The target is dihydrodipicolinate reductase from Alphaproteobacteria.

Target sequence: MAYGAATVSLLAACLFATGPFSASAAAADPMAPKDIQATFFDGRSFTATTPSGVSFRIVFEADGTVRREPTTAKAGAKGEGTWTLGPDGFCTTWKGAKANCFTVTKAGPNAWSVMKGPELKATWTK

Starting minibinder sequence: SEIDRVLANPRSTVDEIIEVVARQIGRKFGQYRGVYDAIRYDEPMPESVLDAMDDDQVIALLEFVVAIRRAEADGDRAALVAAARKLYDLVAS

A model of the two together, with the target as the first chain:
């Protein structure tokens, strides 16, 4: 009597264990302020989109000025302001508003998350 | 307040919500018809109104327009109510 018990259980394992654990990867490290400046604050335009779906074409100039133009609706106005680097990212001061400071994290090949603490404020795309 | 009654009533239409918000903007900055048309029909906002608005008010205005589109396309009433209240309060303050 010879029974080899060397079979088994291979095929159904793990092929589609794509369950809900893909929800929260570890947060990416914030970009250094100098890297934010080098990547975005060079006078070339890019798109900023809020979580609510409001979009702007935005330009940060090397001289510390920033401007934006809404692309979502005709109801909006162009904005003008200034920017500075902060210890953890950058700050903007739009005309008529208080200064706000943000961090930037890479979200994909051409996408970055602009954060105020844990809150997503905008996505930048190039 | 009128905004409280309109937003609390589940039967309020999108148009009724726009009207109460546009009335508040028109009360503060003038140009009620132009404000209503800009919000409801995607017409340009009167320049005198935009010149009088600060940045937070302009952003909230654009959010309200987006929320109207979503409510009509997808039925997302909660986002519309939130955007309406935010804009109304920023203009009323």
């Amino acid at each position: 009597m010879a029974y080899g018990a060397a079979t088994v259980s291979l095929l159904a394992a793990c092929l589609f264990a794509t369950g809900p654990f893909s929800a929260s990867a570890a947060a990416a490290d914030p970009m250094a302020p100098k890297d934010i400046q080098a990547t975005f604050f060079d006078g070339r335009s890019f798109t900023a989109t809020t979580p609510s779906g409001v979009s702007f074409r935005i330009v940060f100039e090397a001289d510390g000025t920033v401007r934006r133009e809404p692309t979502t609706a005709k109801a909006g106005a162009k904005g003008e302001g200034t920017w500075t680097l902060g210890p953890d990212g950058f700050c903007t001061t739009w005309k008529g508003a208080k200064a706000n400071c943000f961090t930037v994290t890479k979200a994909g090949p051409n996408a970055w998350s602009v954060m105020k603490g844990p809150e997503l404020k905008a996505t930048w795309t190039k | 307040s009128e905004i409280d009654r309109v937003l609390a009533n589940p039967r309020s239409t999108v148009d009724e919500i726009i009207e109460v918000v546009a009335r508040q903007i028109g009360r503060k900055f003038g140009q009620y018809r132009g404000v209503y048309d800009a919000i409801r029909y995607d017409e340009p906002m009167p320049e005198s109104v935009l010149d009088a608005m600060d940045d937070d008010q302009v952003i909230a205005l654009l959010e309200f327009v987006v929320a109207i589109r979503r409510a009509e396309a997808d039925g997302d009433r909660a986002a519309l109510v939130a955007a309406a209240r935010k804009l109304y309060d920023l203009v009323a303050s």

All structures and outcomes here are computed predictions, and none has been measured in an assay.

Variant L50V/I59F is predicted to behave as an improved binder relative to the starting design. In binder helix 4, Val50 keeps leucine's contact with target Ala77 but loses Gly76. In helix 5, Ile59 lies against target Phe56, whereas the larger Phe59 covers Thr50 and Val54, plausibly burying more strand surface. Binder Pro44 also gains contact with target Lys74, while binder Asp55 leaves target Trp94. Neither substitution can be credited alone, and both enter the parent sequence, which changes only when a variant improves on it.

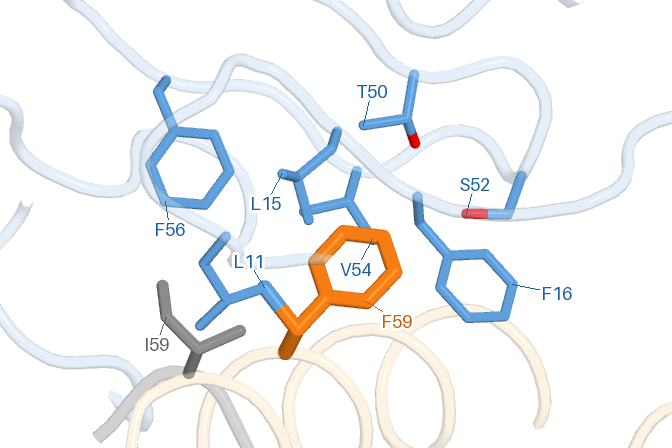
I59F near target Thr50, Val54 and Phe56, with the old side chain gray, the new one orange and target residues blue. Here and below, any dashes link polar atoms that lie close in one sampled model; a bond that most other predictions lack is treated as absent in the text.

Under V58Y, the modelled interface becomes weaker. Val58, in binder helix 5, rests against target Gly76 and Ala77. Tyrosine reaches target Phe56 and Arg68 and hydrogen-bonds to the Ala77 backbone, but the binder shifts, perhaps to accommodate the ring. Binder Asp51 gains a salt bridge to target Lys95, while binder Pro44, Phe59 and Leu61 each lose a contact.

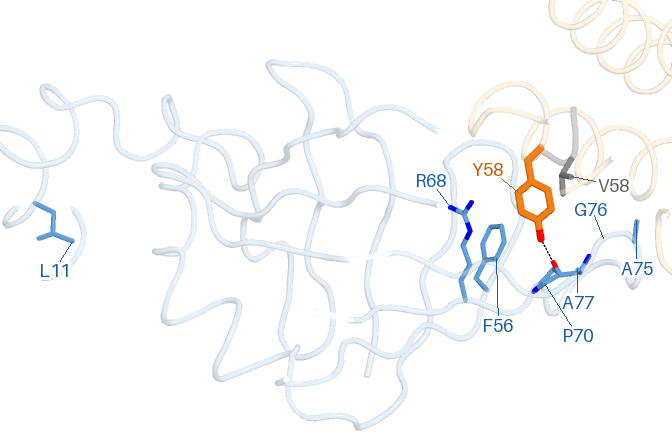
V58Y with target Phe56, Arg68, Gly76 and Ala77.

The predicted affinity of A38L/K86L is severely compromised. Ala38, in binder helix 3, only grazes target Ala75, and Lys86, in helix 6, has no stable target contact. The variant cannot be placed reliably on the target, and these sparse contacts do not explain why.

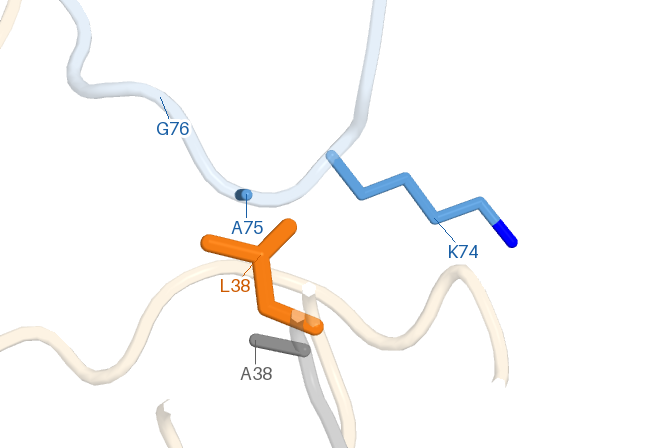
A38L, laid onto the parent's pose, near target Lys74, Ala75 and Gly76.

For D55M/D56L, computed binding holds about steady. In binder helix 5, Asp55 forms a salt bridge with target Arg68, whereas methionine lies against Trp94 and Ala97. Binder position 56 loses a marginal contact with target Val8. Nonpolar contact may offset the lost charge pair, but the parent sequence is retained.

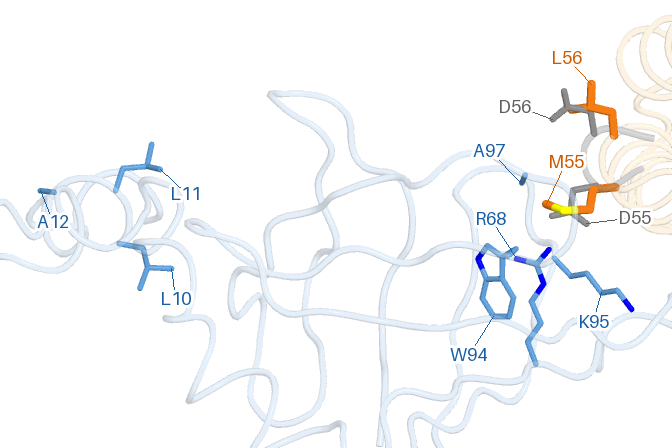
D55M and D56L with target Arg68, Trp94 and Ala97.

With V65W, the binder is expected to bind less tightly. Val65, in binder helix 5, touches target Ala73, and tryptophan adds Thr72. However, binder Arg69 loses its hydrogen bond to the Thr72 backbone, and binder Pro44 and Leu61 lose target Lys74 and Ala75, respectively. The bulky indole probably disturbs the fit along this target loop.

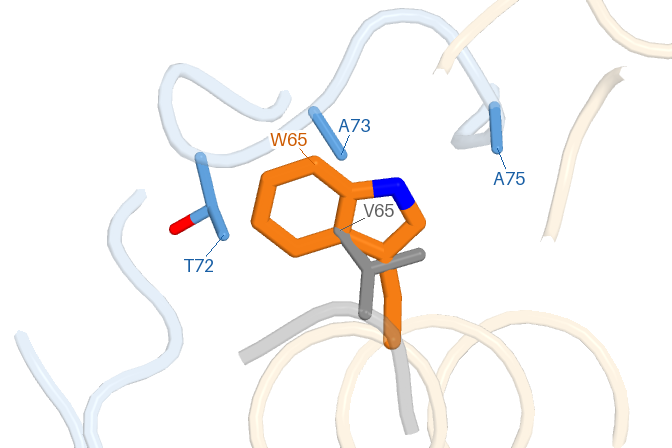
V65W beside target Thr72, Ala73 and Ala75.

Variant L62F/V66L behaves as a severely compromised binder in the prediction. In the parent's helix 5, Leu62 nestles among target Val54, Phe56, Pro70 and Gly76, and Val66 meets Gly53 and Val54. Enlarging both leaves no dependable binding arrangement, which suggests crowding, although either substitution could be responsible.

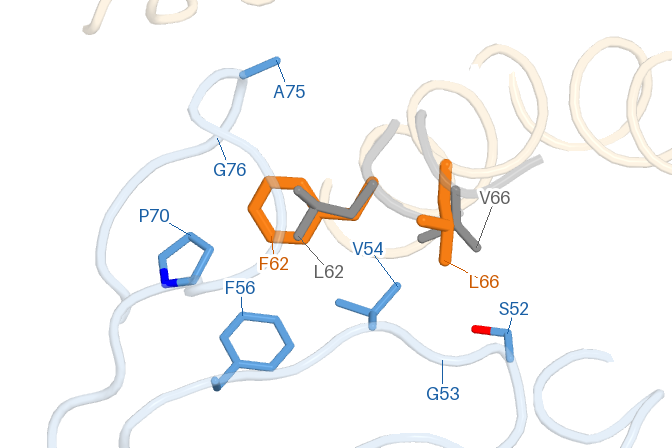
L62F and V66L with target Gly53, Val54, Phe56, Pro70 and Gly76.

Under F59V, the interface is predicted to weaken. Binder Phe59 covers target Thr50 and Val54, whereas valine only brushes Phe56. This single substitution suggests that a large side chain is needed to reach the strand surface.

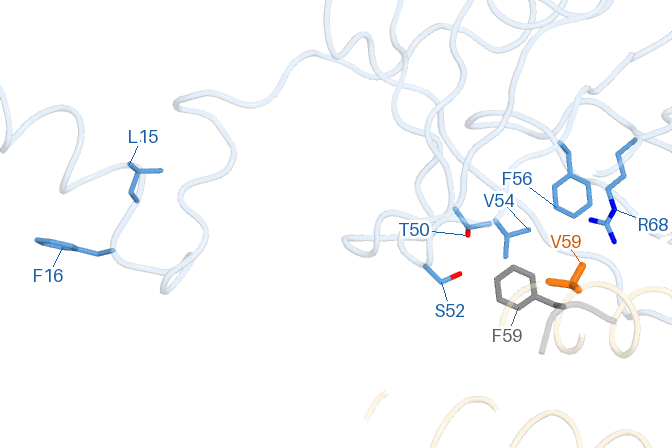
F59V near target Thr50, Val54 and Phe56.

For F59G/L62M, predicted affinity is severely compromised. Glycine removes the binder ring that covers target Thr50 and Val54 and tends to destabilize helices, while flexible methionine replaces the leucine seated against target Val54, Phe56, Pro70 and Gly76. The model finds no convincing placement, and the two effects cannot be separated.

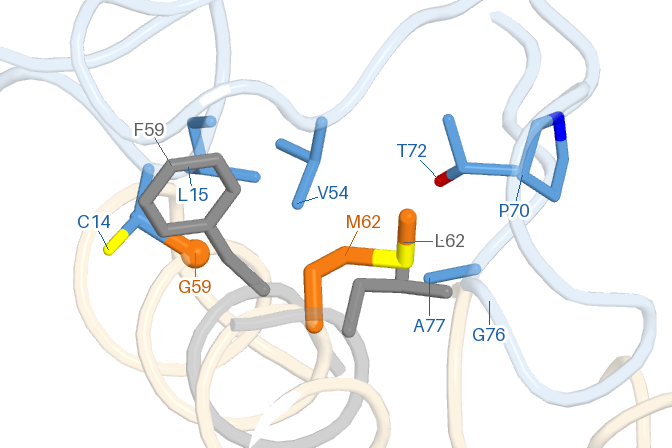
L62M and F59G with target Val54, Pro70 and Gly76.

For D55L/R70K, computed binding is much lower. Binder position 55 trades its salt bridge with target Arg68 for contact with Trp94. At the far end of helix 5, binder Arg70 hydrogen-bonds to the target Ser52 backbone, but Lys70 makes no lasting contact, so positive charge alone appears insufficient. The binder shifts, separating its Pro44 from target Lys74 and its Phe59 from target Val54.

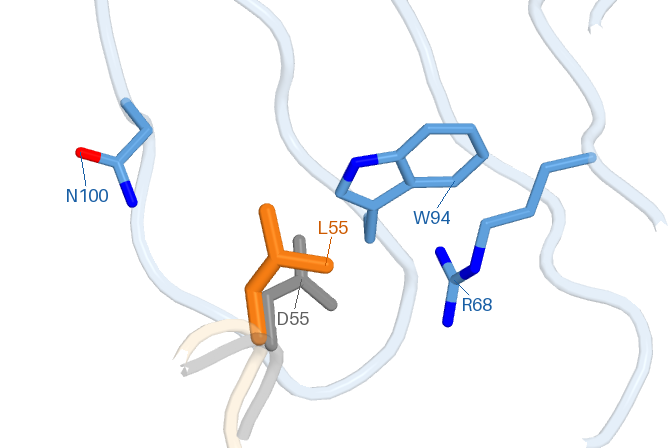
D55L near target Arg68 and Trp94, with the old binder laid onto the new pose.

With D55N, the binder is expected to bind more tightly. The neutral amide of binder Asn55 replaces the salt bridge to target Arg68 with a hydrogen bond to the same residue. An amide may be cheaper to shield from water than a carboxylate, although the contacts alone do not explain the gain. D55N joins the parent sequence.

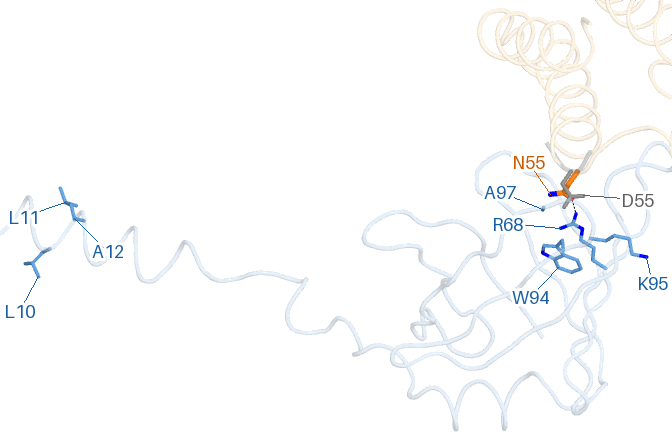
D55N with target Arg68, Trp94 and Lys95.

Variant V58D/A73R is modelled as a severely compromised binder. It puts a charge where binder Val58 meets target Gly76 and Ala77, and another at binder position 73, in helix 5, where alanine has no stable target contact. No reliable complex emerges.

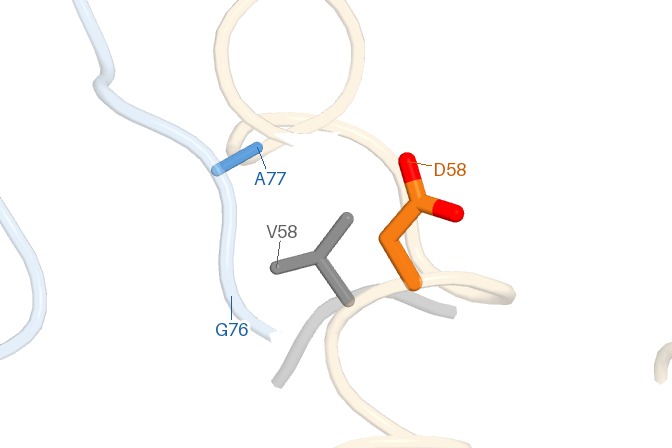
V58D, laid onto the parent's pose, beside target Gly76 and Ala77.

Under V58D alone, the predicted interface becomes much weaker. The binder again has no well-defined placement, so A73R is not needed for the loss. In this parent sequence, aspartate does not stand in for valine against target Gly76 and Ala77, possibly because burying its charge goes uncompensated.

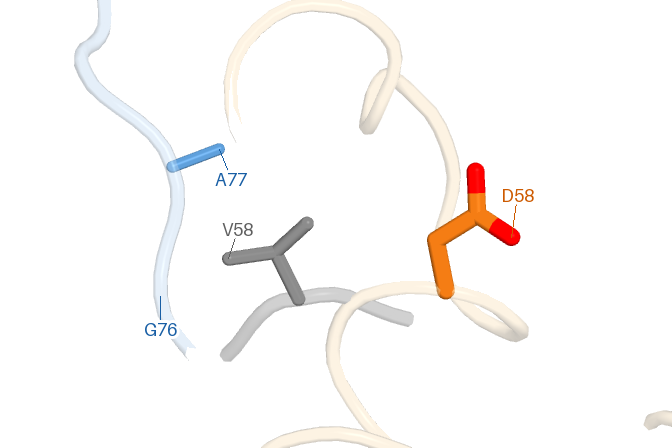
The single substitution V58D, laid onto the parent's pose, with target Gly76 and Ala77.

Predicted affinity for P44K/R70D is severely compromised. Pro44, in a binder loop, rests against target Lys74, whereas its lysine replacement scarcely reaches that residue and brings a like charge near it. Binder Asp70 cannot donate arginine's hydrogen bond to the target Ser52 backbone. Either loss may contribute.

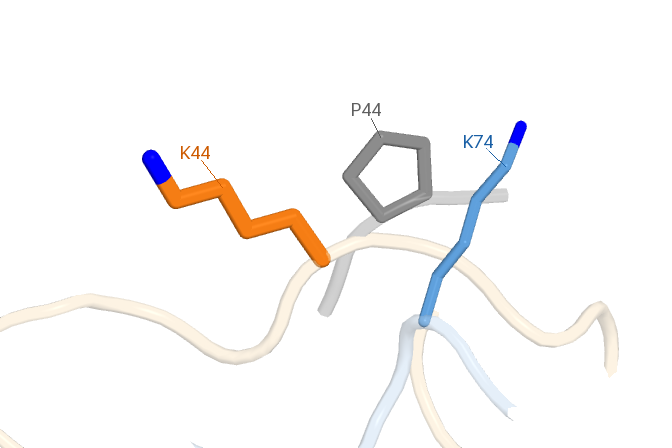
P44K beside target Lys74.

For G26S/V58D, computed binding is much higher. Binder Asp58 now keeps valine's contacts with target Gly76 and Ala77 and hydrogen-bonds to the Ala77 backbone, which may compensate for burying the charge. Binder Asn55 switches its hydrogen bond from target Arg68 to the Lys95 backbone, and binder Leu62 exchanges target Pro70 for Thr72. Position 26, in binder helix 2, has no stable target contact as glycine or serine, yet G26S is all that distinguishes this variant from V58D alone. Serine may adjust the binder's fold so that Asp58 fits, but the contacts do not establish this, and G26S is not tested alone. Both substitutions enter the parent sequence.

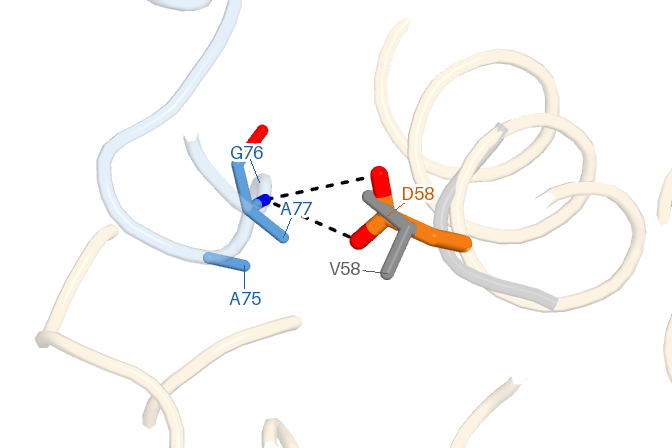
V58D with target Ala75, Gly76 and Ala77.

With E43Y/R70A, the binder is expected to bind far less tightly. Glu43, in a binder loop, only skims target Lys74 and Ala75, while alanine at binder position 70 cannot make arginine's hydrogen bond to the target Ser52 backbone. The variant has no credible docked arrangement. Losing Arg70 is a plausible cause, though tyrosine may also contribute.

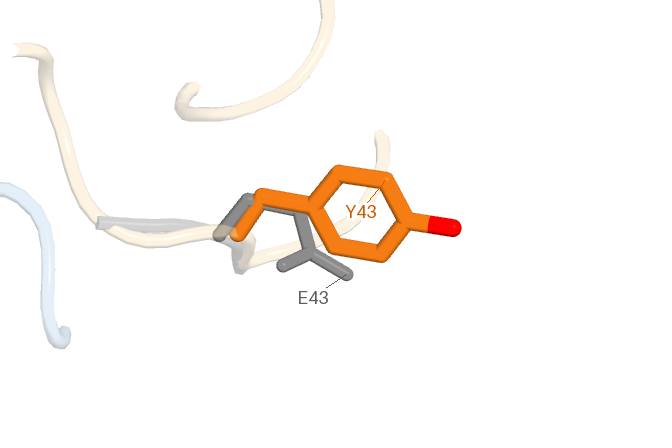
E43Y, laid onto the parent's pose, with no target residue close enough to be drawn.

Variant E43Q/N55L is predicted to behave about like the parent sequence. Binder Gln43 remains at the fringe of target Lys74 and Ala75. Binder Leu55 gives up the hydrogen bond to the target Lys95 backbone and touches Ala97 instead, apparently an even trade. Neither substitution is kept.

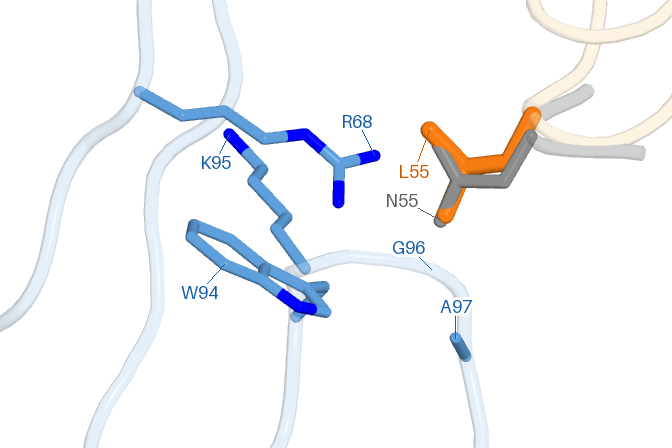
N55L near target Trp94, Lys95 and Ala97.

The best design overall carries G26S, L50V, D55N, V58D and I59F. It is predicted to bind far better than the starting design, with a confidently modelled interface.

Final sequence: SEIDRVLANPRSTVDEIIEVVARQISRKFGQYRGVYDAIRYDEPMPESVVDAMDNDQDFALLEFVVAIRRAEADGDRAALVAAARKLYDLVAS

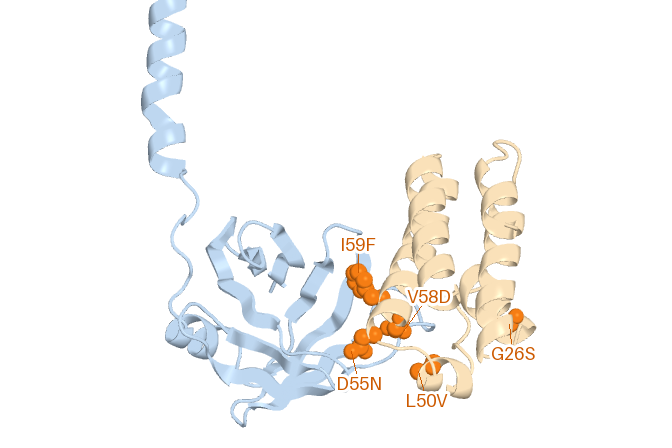
The final complex, with the target pale blue, the binder pale orange and side chains that differ from the start as orange spheres.

The predictions favor a binder whose helix 5 carries the interface, with a nonpolar center against target Thr50, Val54 and Phe56. That center is best served by a large ring at binder position 59, leucine at 62 and valine at 66. Polar groups flank it: binder Glu63 hydrogen-bonds to target Ser52, and binder Arg69 and Arg70 to the backbones of target Thr72 and Ser52. Binder Asp42, Pro44, Met45 and Leu61 hold the target loop at Lys74 and Ala75. Binder position 55 favors asparagine over aspartate and can tolerate nonpolar residues, while aspartate at 58 is favored only alongside binder Ser26.

The predictions disfavor bulky aromatics at binder positions 58 and 65, small residues at 59, and Asp58 with Gly26. They also argue for keeping Leu62 and Arg70, since every variant replacing either fares much worse, although each also carries a second substitution.